# Designing a nanobody against an actinomycete RNA ligase domain

The target is an RNA ligase domain-containing protein from Actinomycetes.

Target sequence: MQKIPTVFVRDFDNNPAPVLPKVTPGCEWVLTGEGQATRKYDGTCVMLDEAGKWWARREVKPRKPEPPNYIALSVDTETGKTIGWEPIGQSSFAKFHAEALQAAGSSEWTAGTFELIGPKVNGNPEGGDVHRLVEHAAAQHVSVPELTFEGIGSTVLALAAVDGCEGIVWHHPDGRMAKIKARDFPKT

Starting nanobody, numbered sequentially along the chain: QVQLVESGGGSVQAGGSLRLSCAASGTISSINRMGWFRQAPGKEREGVAALYLSDGSTYYADSVKGRFTVSLDNAKNTVYLQMNSLKPEDTALYYCAASRSNGYNLFEPLLFAYWGQGTQVTVSA

Computed backbone of the complex, before any changes:
Amino acid sequence: MQKIPTVFVRDFDNNPAPVLPKVTPGCEWVLTGEGQATRKYDGTCVMLDEAGKWWARREVKPRKPEPPNYIALSVDTETGKTIGWEPIGQSSFAKFHAEALQAAGSSEWTAGTFELIGPKVNGNPEGGDVHRLVEHAAAQHVSVPELTFEGIGSTVLALAAVDGCEGIVWHHPDGRMAKIKARDFPKT
Amino acid sequence: QVQLVESGGGSVQAGGSLRLSCAASGTISSINRMGWFRQAPGKEREGVAALYLSDGSTYYADSVKGRFTVSLDNAKNTVYLQMNSLKPEDTALYYCAASRSNGYNLFEPLLFAYWGQGTQVTVSA
Repeated sequence: MQKIPTVFVRDFDNNPAPVLPKVTPGCEWVLTGEGQATRKYDGTCVMLDEAGKWWARREVKPRKPEPPNYIALSVDTETGKTIGWEPIGQSSFAKFHAEALQAAGSSEWTAGTFELIGPKVNGNPEGGDVHRLVEHAAAQHVSVPELTFEGIGSTVLALAAVDGCEGIVWHHPDGRMAKIKARDFPKT
Repeated sequence: QVQLVESGGGSVQAGGSLRLSCAASGTISSINRMGWFRQAPGKEREGVAALYLSDGSTYYADSVKGRFTVSLDNAKNTVYLQMNSLKPEDTALYYCAASRSNGYNLFEPLLFAYWGQGTQVTVSA
């Protein structure tokens, strides 16, 4: 299963491993304000295009061949990974996506990007009993007044205390994503 | 239903500047995002700069950040791309595009319903 990076480097000398005040290589764009912050829904990204076709986000490791029918979007210069789209039918998430569509019934979907969440996706961190699609454009925006380690930390901890928000996800226009959870920060 | 007409392309020497225009007409009230894409010979179409019409927020590809500026003239329904410090690598056919989507992936061509015909930008060494 593909994972989005955490904005700050983890201190793996501890368990659980908290973040350190050092940006993860390839996540600098978060601190320069290039992303849009939303409430974290922890799943996998899918896209409905303007022709009505569904795509799954797919990362390709350096020096690995691209899967068939792949559309490359960008290359992360720090990791060498390619980010792009593959048709949903060839994705390991195809069945769970189909279940999410069926559970929604006759809902009319608008072209855009979605988070696919549910029992079989990334260990079901959202805790739901069904697969479903959450439209990214409808996801609750999060204001982060200060894009620093301390400012992001204060924001995510406050959101967790007020309404139980697990974390924040940043979305870059080129398809890059980065995340932070309230529990990633050291306890006081 | 939406027509997009680009203009302002041409040839310049490296270090020069150009300003592209994209005039929008038709049922433009349905448009939430507008942007600029480019395609060099033998390459895939790539996003360059984009904005949300609702709040005017702007976004840029890493390769053009600091050199290009996208802006909107609401009175003329026209989006501009000011291109400064042009490099030979900026040589491409530049397309204006419009999307009905409110999503965050502004550089995904598959999310754009409306496209202009393109205007050529050529930057010589």

Every structure and binding effect described here is predicted by computation, not measured.

## Round 1: R100→V

Is R100→V, in the binder's CDR3, tolerated without loss of predicted affinity? No, predicted affinity drops, and the starting design remains the baseline. R100 forms a salt bridge with the target's E50, while the valine variant has no reliable binding pose. Valine is short and uncharged, so losing that bridge is the likely cause.

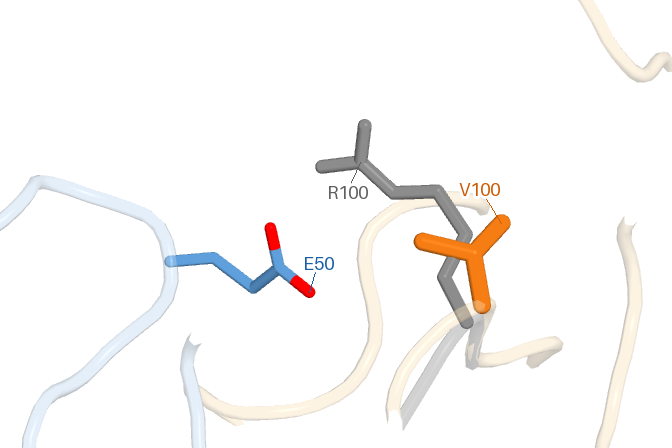
R100→V overlaid on the baseline pose near E50, with the old side chain gray, the new one orange and target residues blue. The close-ups each come from a single predicted structure, whose polar contacts are dashed; the description keeps to bonds found in a majority of the models.

## Round 2: A113→L

Imagine a binder that differs from the baseline only by A113→L in CDR3. How does it compare? Its predicted affinity is lower, so the alanine stays. A113 rests against the target's E50, and with leucine the complex cannot be placed with confidence. A larger greasy side chain may crowd that glutamate.

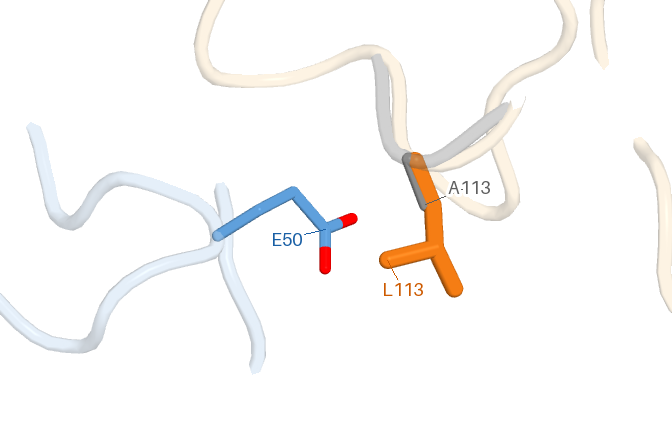
A113→L overlaid on the baseline pose, beside the target's E50.

## Round 3: Y104→L

Does binding rise after Y104→L in CDR3? No, it is predicted to fall, and the substitution is dropped. The tyrosine lies against the target's Q36, T38, H136 and H171 and hydrogen-bonds to H141. Leucine yields no trustworthy pose, suggesting that hydrophobic bulk alone is not enough on this polar patch.

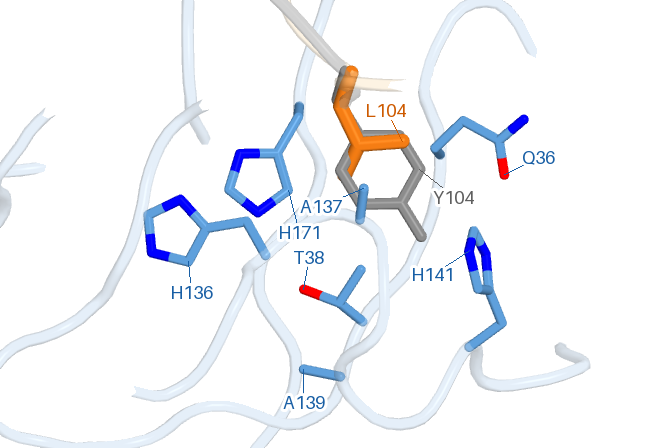
Y104→L among the target's Q36, T38, H136, H141 and H171.

## Round 4: S101→Y

How does predicted affinity change with S101→Y in CDR3? It holds about steady, so the baseline stands. Serine hydrogen-bonds to the backbone of the target's A111, whereas tyrosine packs against A111 and G112. Elsewhere, binder D62 loses both a salt bridge to target R176 and an unfavorable approach to D174, and binder K65 stops packing on E34. The gains and losses may simply cancel.

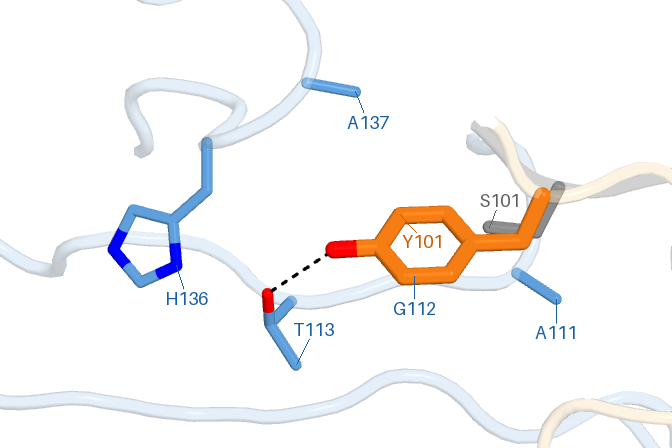
S101→Y with the target's A111, G112 and T113.

## Round 5: S101→P

Is S101→P tolerated? Yes, predicted affinity even improves, and this becomes the baseline. Proline gives up the hydrogen bond to target A111 and only grazes T110. Binder D62 moves away from the like-charged D174, but K65 loses its packing on E34 and F107 its backbone hydrogen bond to P173. These contacts hardly explain the gain; proline may steady this particular version of the loop.

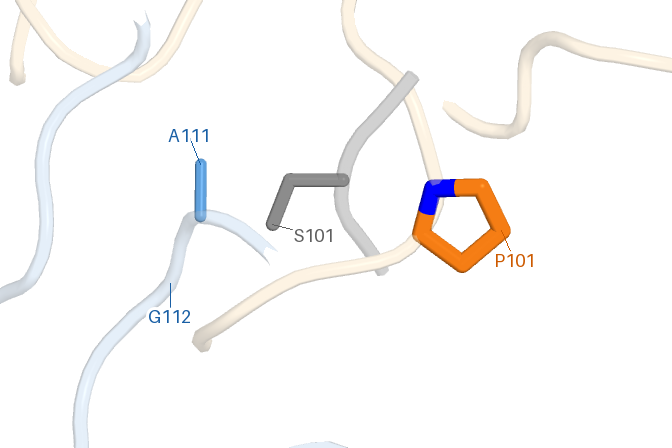
S101→P next to the target's A111 and G112.

## Round 6: L111→W

How would the baseline fare with just L111→W in CDR3? Its predicted affinity is far lower, and leucine is kept. L111 nestles against the target's M47, A111 and G112, while tryptophan leaves the binding pose uncertain. The site probably suits a medium hydrophobic side chain and lacks room for an indole.

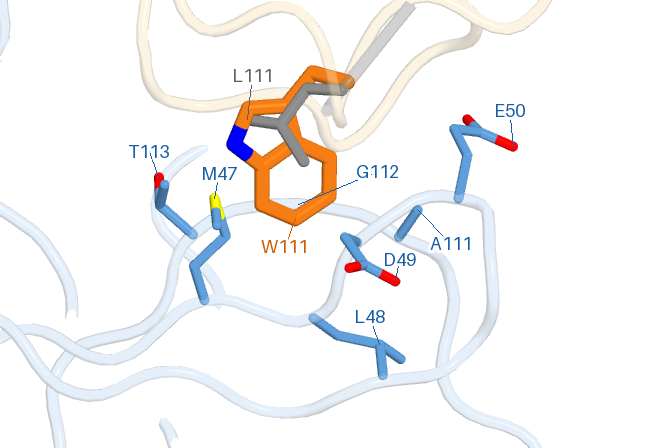
L111→W overlaid on the baseline pose, near the target's M47, A111 and G112.

## Round 7: R33→A + P101→V + Y104→P

Does binding rise after R33→A + P101→V + Y104→P? Yes, it is predicted to rise, and all three enter the baseline.

Position 33, in CDR1, has no consistent target contact before or after. V101 packs on the target's A111 and G112, where proline only brushed T110. P104 keeps the packing on H136 and H171 but loses tyrosine's contact with Q36 and its hydrogen bond to the H136 backbone. The pose also shifts: binder Y52 gains a hydrogen bond to Q36, K65 packs on E34 again, and D62 returns near D174. This round alone cannot assign credit to any one substitution.

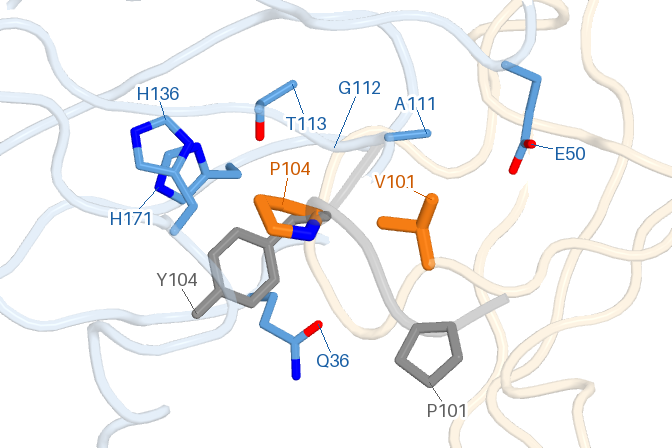
Y104→P and P101→V with the target's Q36, A111, G112, H136 and H171.

## Round 8: P104→Y

What does P104→Y alone do to predicted affinity? It falls sharply, so proline stays. P104 sits against the target's H136 and H171, and restoring tyrosine leaves no dependable pose. Proline therefore matters in this background, perhaps because its ring constrains the backbone into a shape that fits the shifted pose.

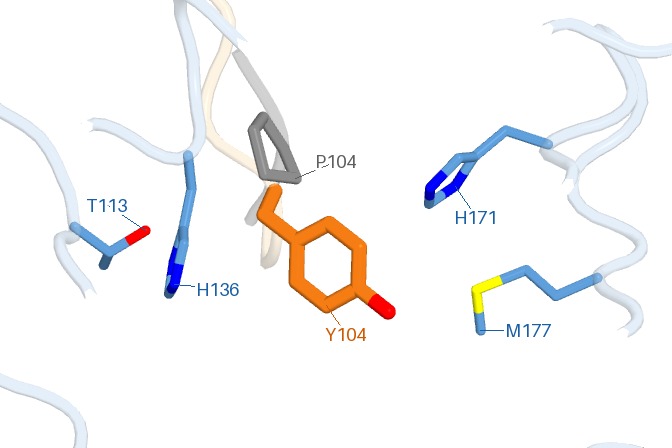
P104→Y near the target's T113, H136, H171 and M177.

## Round 9: R100→F

Can the binder take R100→F without penalty? No, predicted affinity suffers a large loss, and arginine is retained. The salt bridge to target E50 is no longer possible, and no convincing pose emerges. Since both small valine and bulky phenylalanine do poorly, the missing ingredient is probably positive charge.

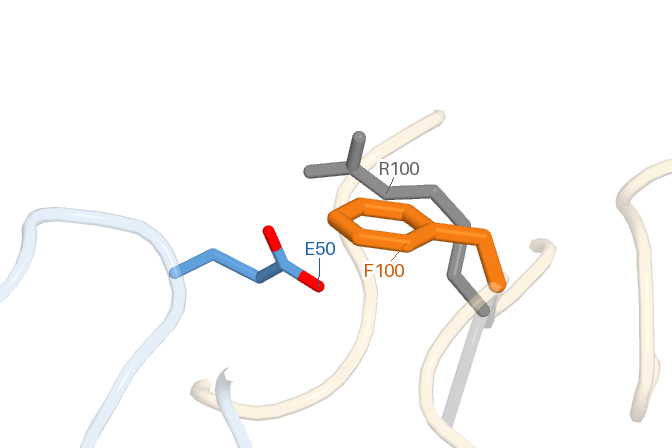
R100→F overlaid on the baseline pose, beside the target's E50.

## Round 10: Y52→E + L106→F + F112→W

Picture the baseline with Y52→E + L106→F + F112→W. How does it compare? Predicted affinity is much lower, and none of the three is kept. Y52, in CDR2, packs on and hydrogen-bonds to the target's Q36, while CDR3's L106 and F112 lightly touch P173 and E50, respectively. The variant has no reliable pose. Adding negative charge near an acidic surface could hurt, as could the larger rings, but their effects cannot be separated.

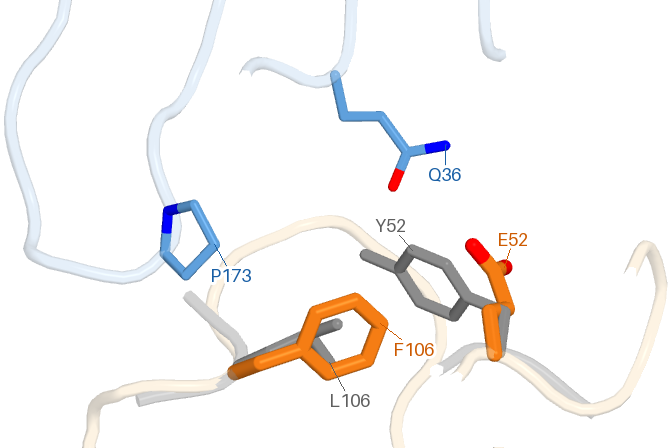
Y52→E and L106→F overlaid on the baseline pose, with the target's Q36 and P173.

## Round 11: N102→R

Does N102→R in CDR3 strengthen binding? Yes, predicted binding rises, giving a new baseline. Asparagine skims the target's A137 and H141, and arginine skims only A137, so direct contacts do not explain the result. Longer-range attraction to the target's acidic residues is one possibility.

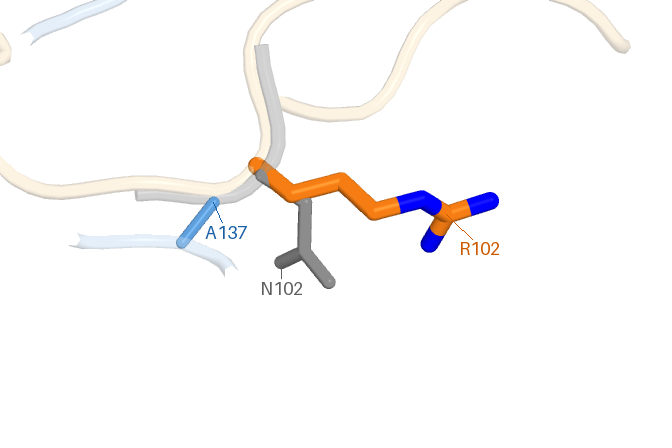
N102→R beside the target's A137.

## Round 12: P104→Y

With R102 in place, how does P104→Y change predicted affinity? It falls, and the baseline is unchanged. Tyrosine keeps proline's contacts with target H136 and H171, adds Q36 and T38, and hydrogen-bonds to H141. Binder L106 also settles onto P173.

Farther away, however, binder Y52 loses its hydrogen bond to Q36, Y59 its packing on G35, and D62 its salt bridge to R176. A richer local fit seems to come at the expense of the wider interface.

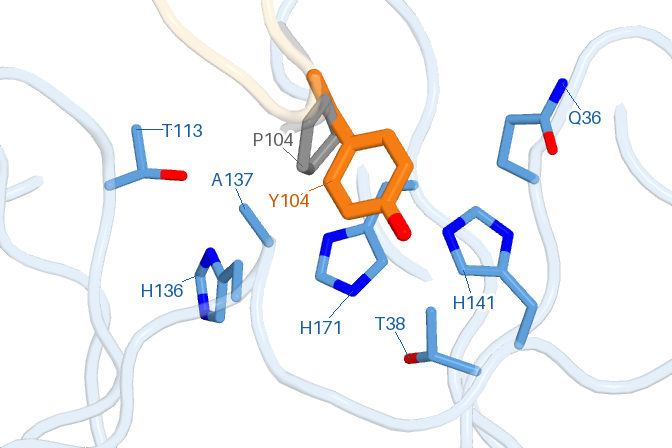
P104→Y among the target's Q36, T38, H136, H141 and H171.

## Round 13: Y52→R + P104→Y + L106→Q

Is Y52→R + P104→Y + L106→Q tolerated? No, predicted affinity drops steeply, and the set is discarded. In the baseline, these binder positions meet the target's Q36, the H136 and H171 pair, and, faintly, P173. The variant's pose is too uncertain to read new contacts from. P104→Y is already unfavorable alone, and the deeper loss suggests that at least one of the other substitutions adds to the cost.

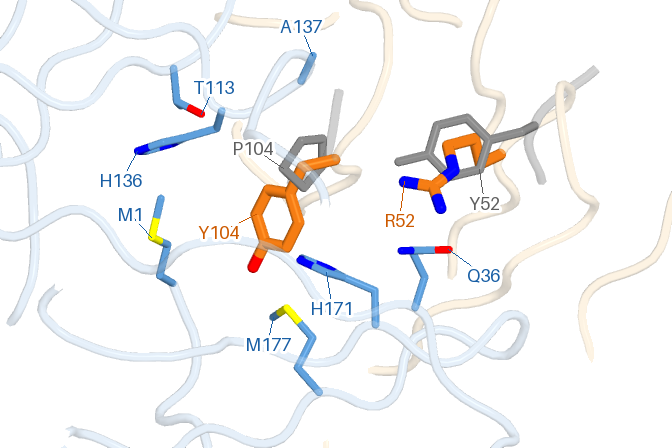
P104→Y and Y52→R with the target's Q36, H136 and H171.

## Round 14: V101→P

Suppose the only change is V101→P. How does affinity compare? It is predicted to be far lower, so valine stays. V101 packs against the target's A111 and G112, whereas proline makes only glancing contact with E50 and A111. Proline helped in round 5, so context evidently matters. With P104 now present, a second proline may overconstrain the loop as well as sacrifice packing.

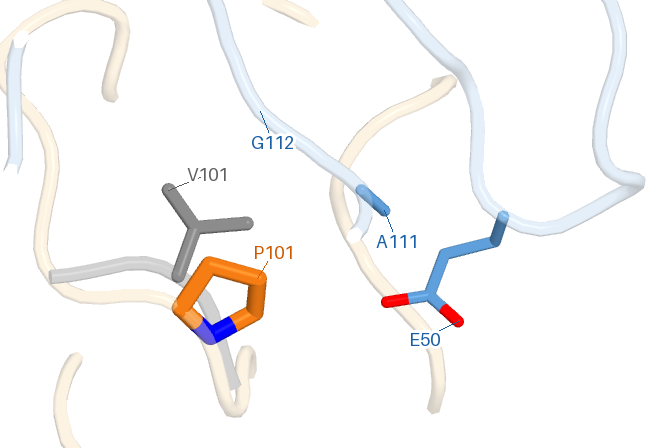
V101→P near the target's E50, A111 and G112.

## Round 15: N105→I

Does binding rise after N105→I in CDR3? Yes, it is predicted to rise, and the substitution is carried forward. Asparagine packs on and hydrogen-bonds to the target's T113. Isoleucine instead packs on P173, a natural hydrophobic partner, and makes a backbone hydrogen bond to Q36.

Binder P104 now reaches Q36, and L106 packs on L73 and W85. In exchange, Y52 loses its hydrogen bond to Q36, F107 its contact with D174, and L110 its contact with M47. The new hydrophobic packing plausibly outweighs those losses.

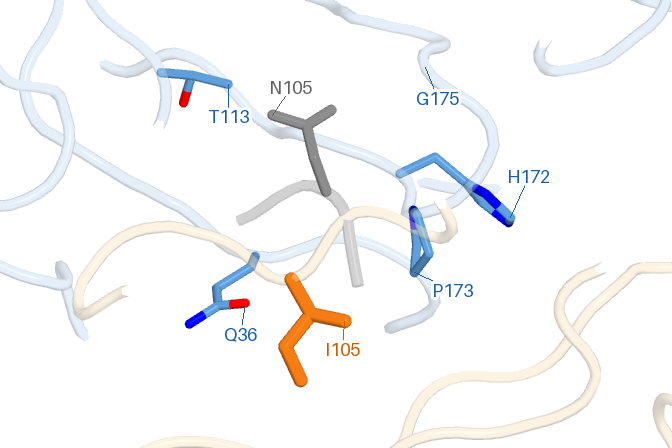
N105→I with the target's Q36, T113 and P173.

## What this target wants from a binder

The best design is the round 15 baseline, carrying R33→A + S101→V + N102→R + Y104→P + N105→I. It is predicted to bind far better than the starting nanobody, with a confidently modelled interface.

Final sequence: QVQLVESGGGSVQAGGSLRLSCAASGTISSINAMGWFRQAPGKEREGVAALYLSDGSTYYADSVKGRFTVSLDNAKNTVYLQMNSLKPEDTALYYCAASRVRGPILFEPLLFAYWGQGTQVTVSA

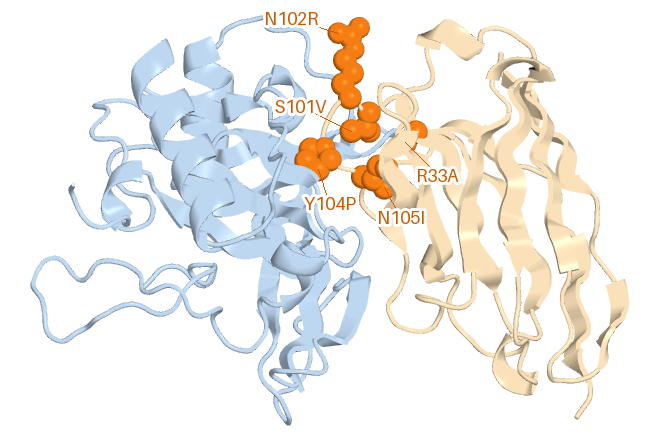
The final complex, with the target pale blue, the binder pale orange and side chains that differ from the start shown as orange spheres.

CDR3 carries most of the interface. Around the target's E50, the predictions favor positively charged R100 and small A113, with binder L110 supplying a backbone hydrogen bond. They favor moderate hydrophobic side chains, V101 and L111, against target A111 and G112. In the final loop, they prefer compact P104 against H136 and H171, hydrophobic I105 against P173, and arginine at 102, though its role is unclear.

Binder L106 and F107 extend the packing over target L73, W85 and P173. Outside CDR3, Y59 covers target E34 through Q36, while K65 and D62 form salt bridges with E34 and R176. None of these binder residues is tested individually.

The predictions argue against removing the charge at 100, enlarging 111 or 113, and putting leucine at 104. Once the loop carries V101 and P104, they also disfavor going back to proline at 101 or tyrosine at 104, even where tyrosine offers more local contact.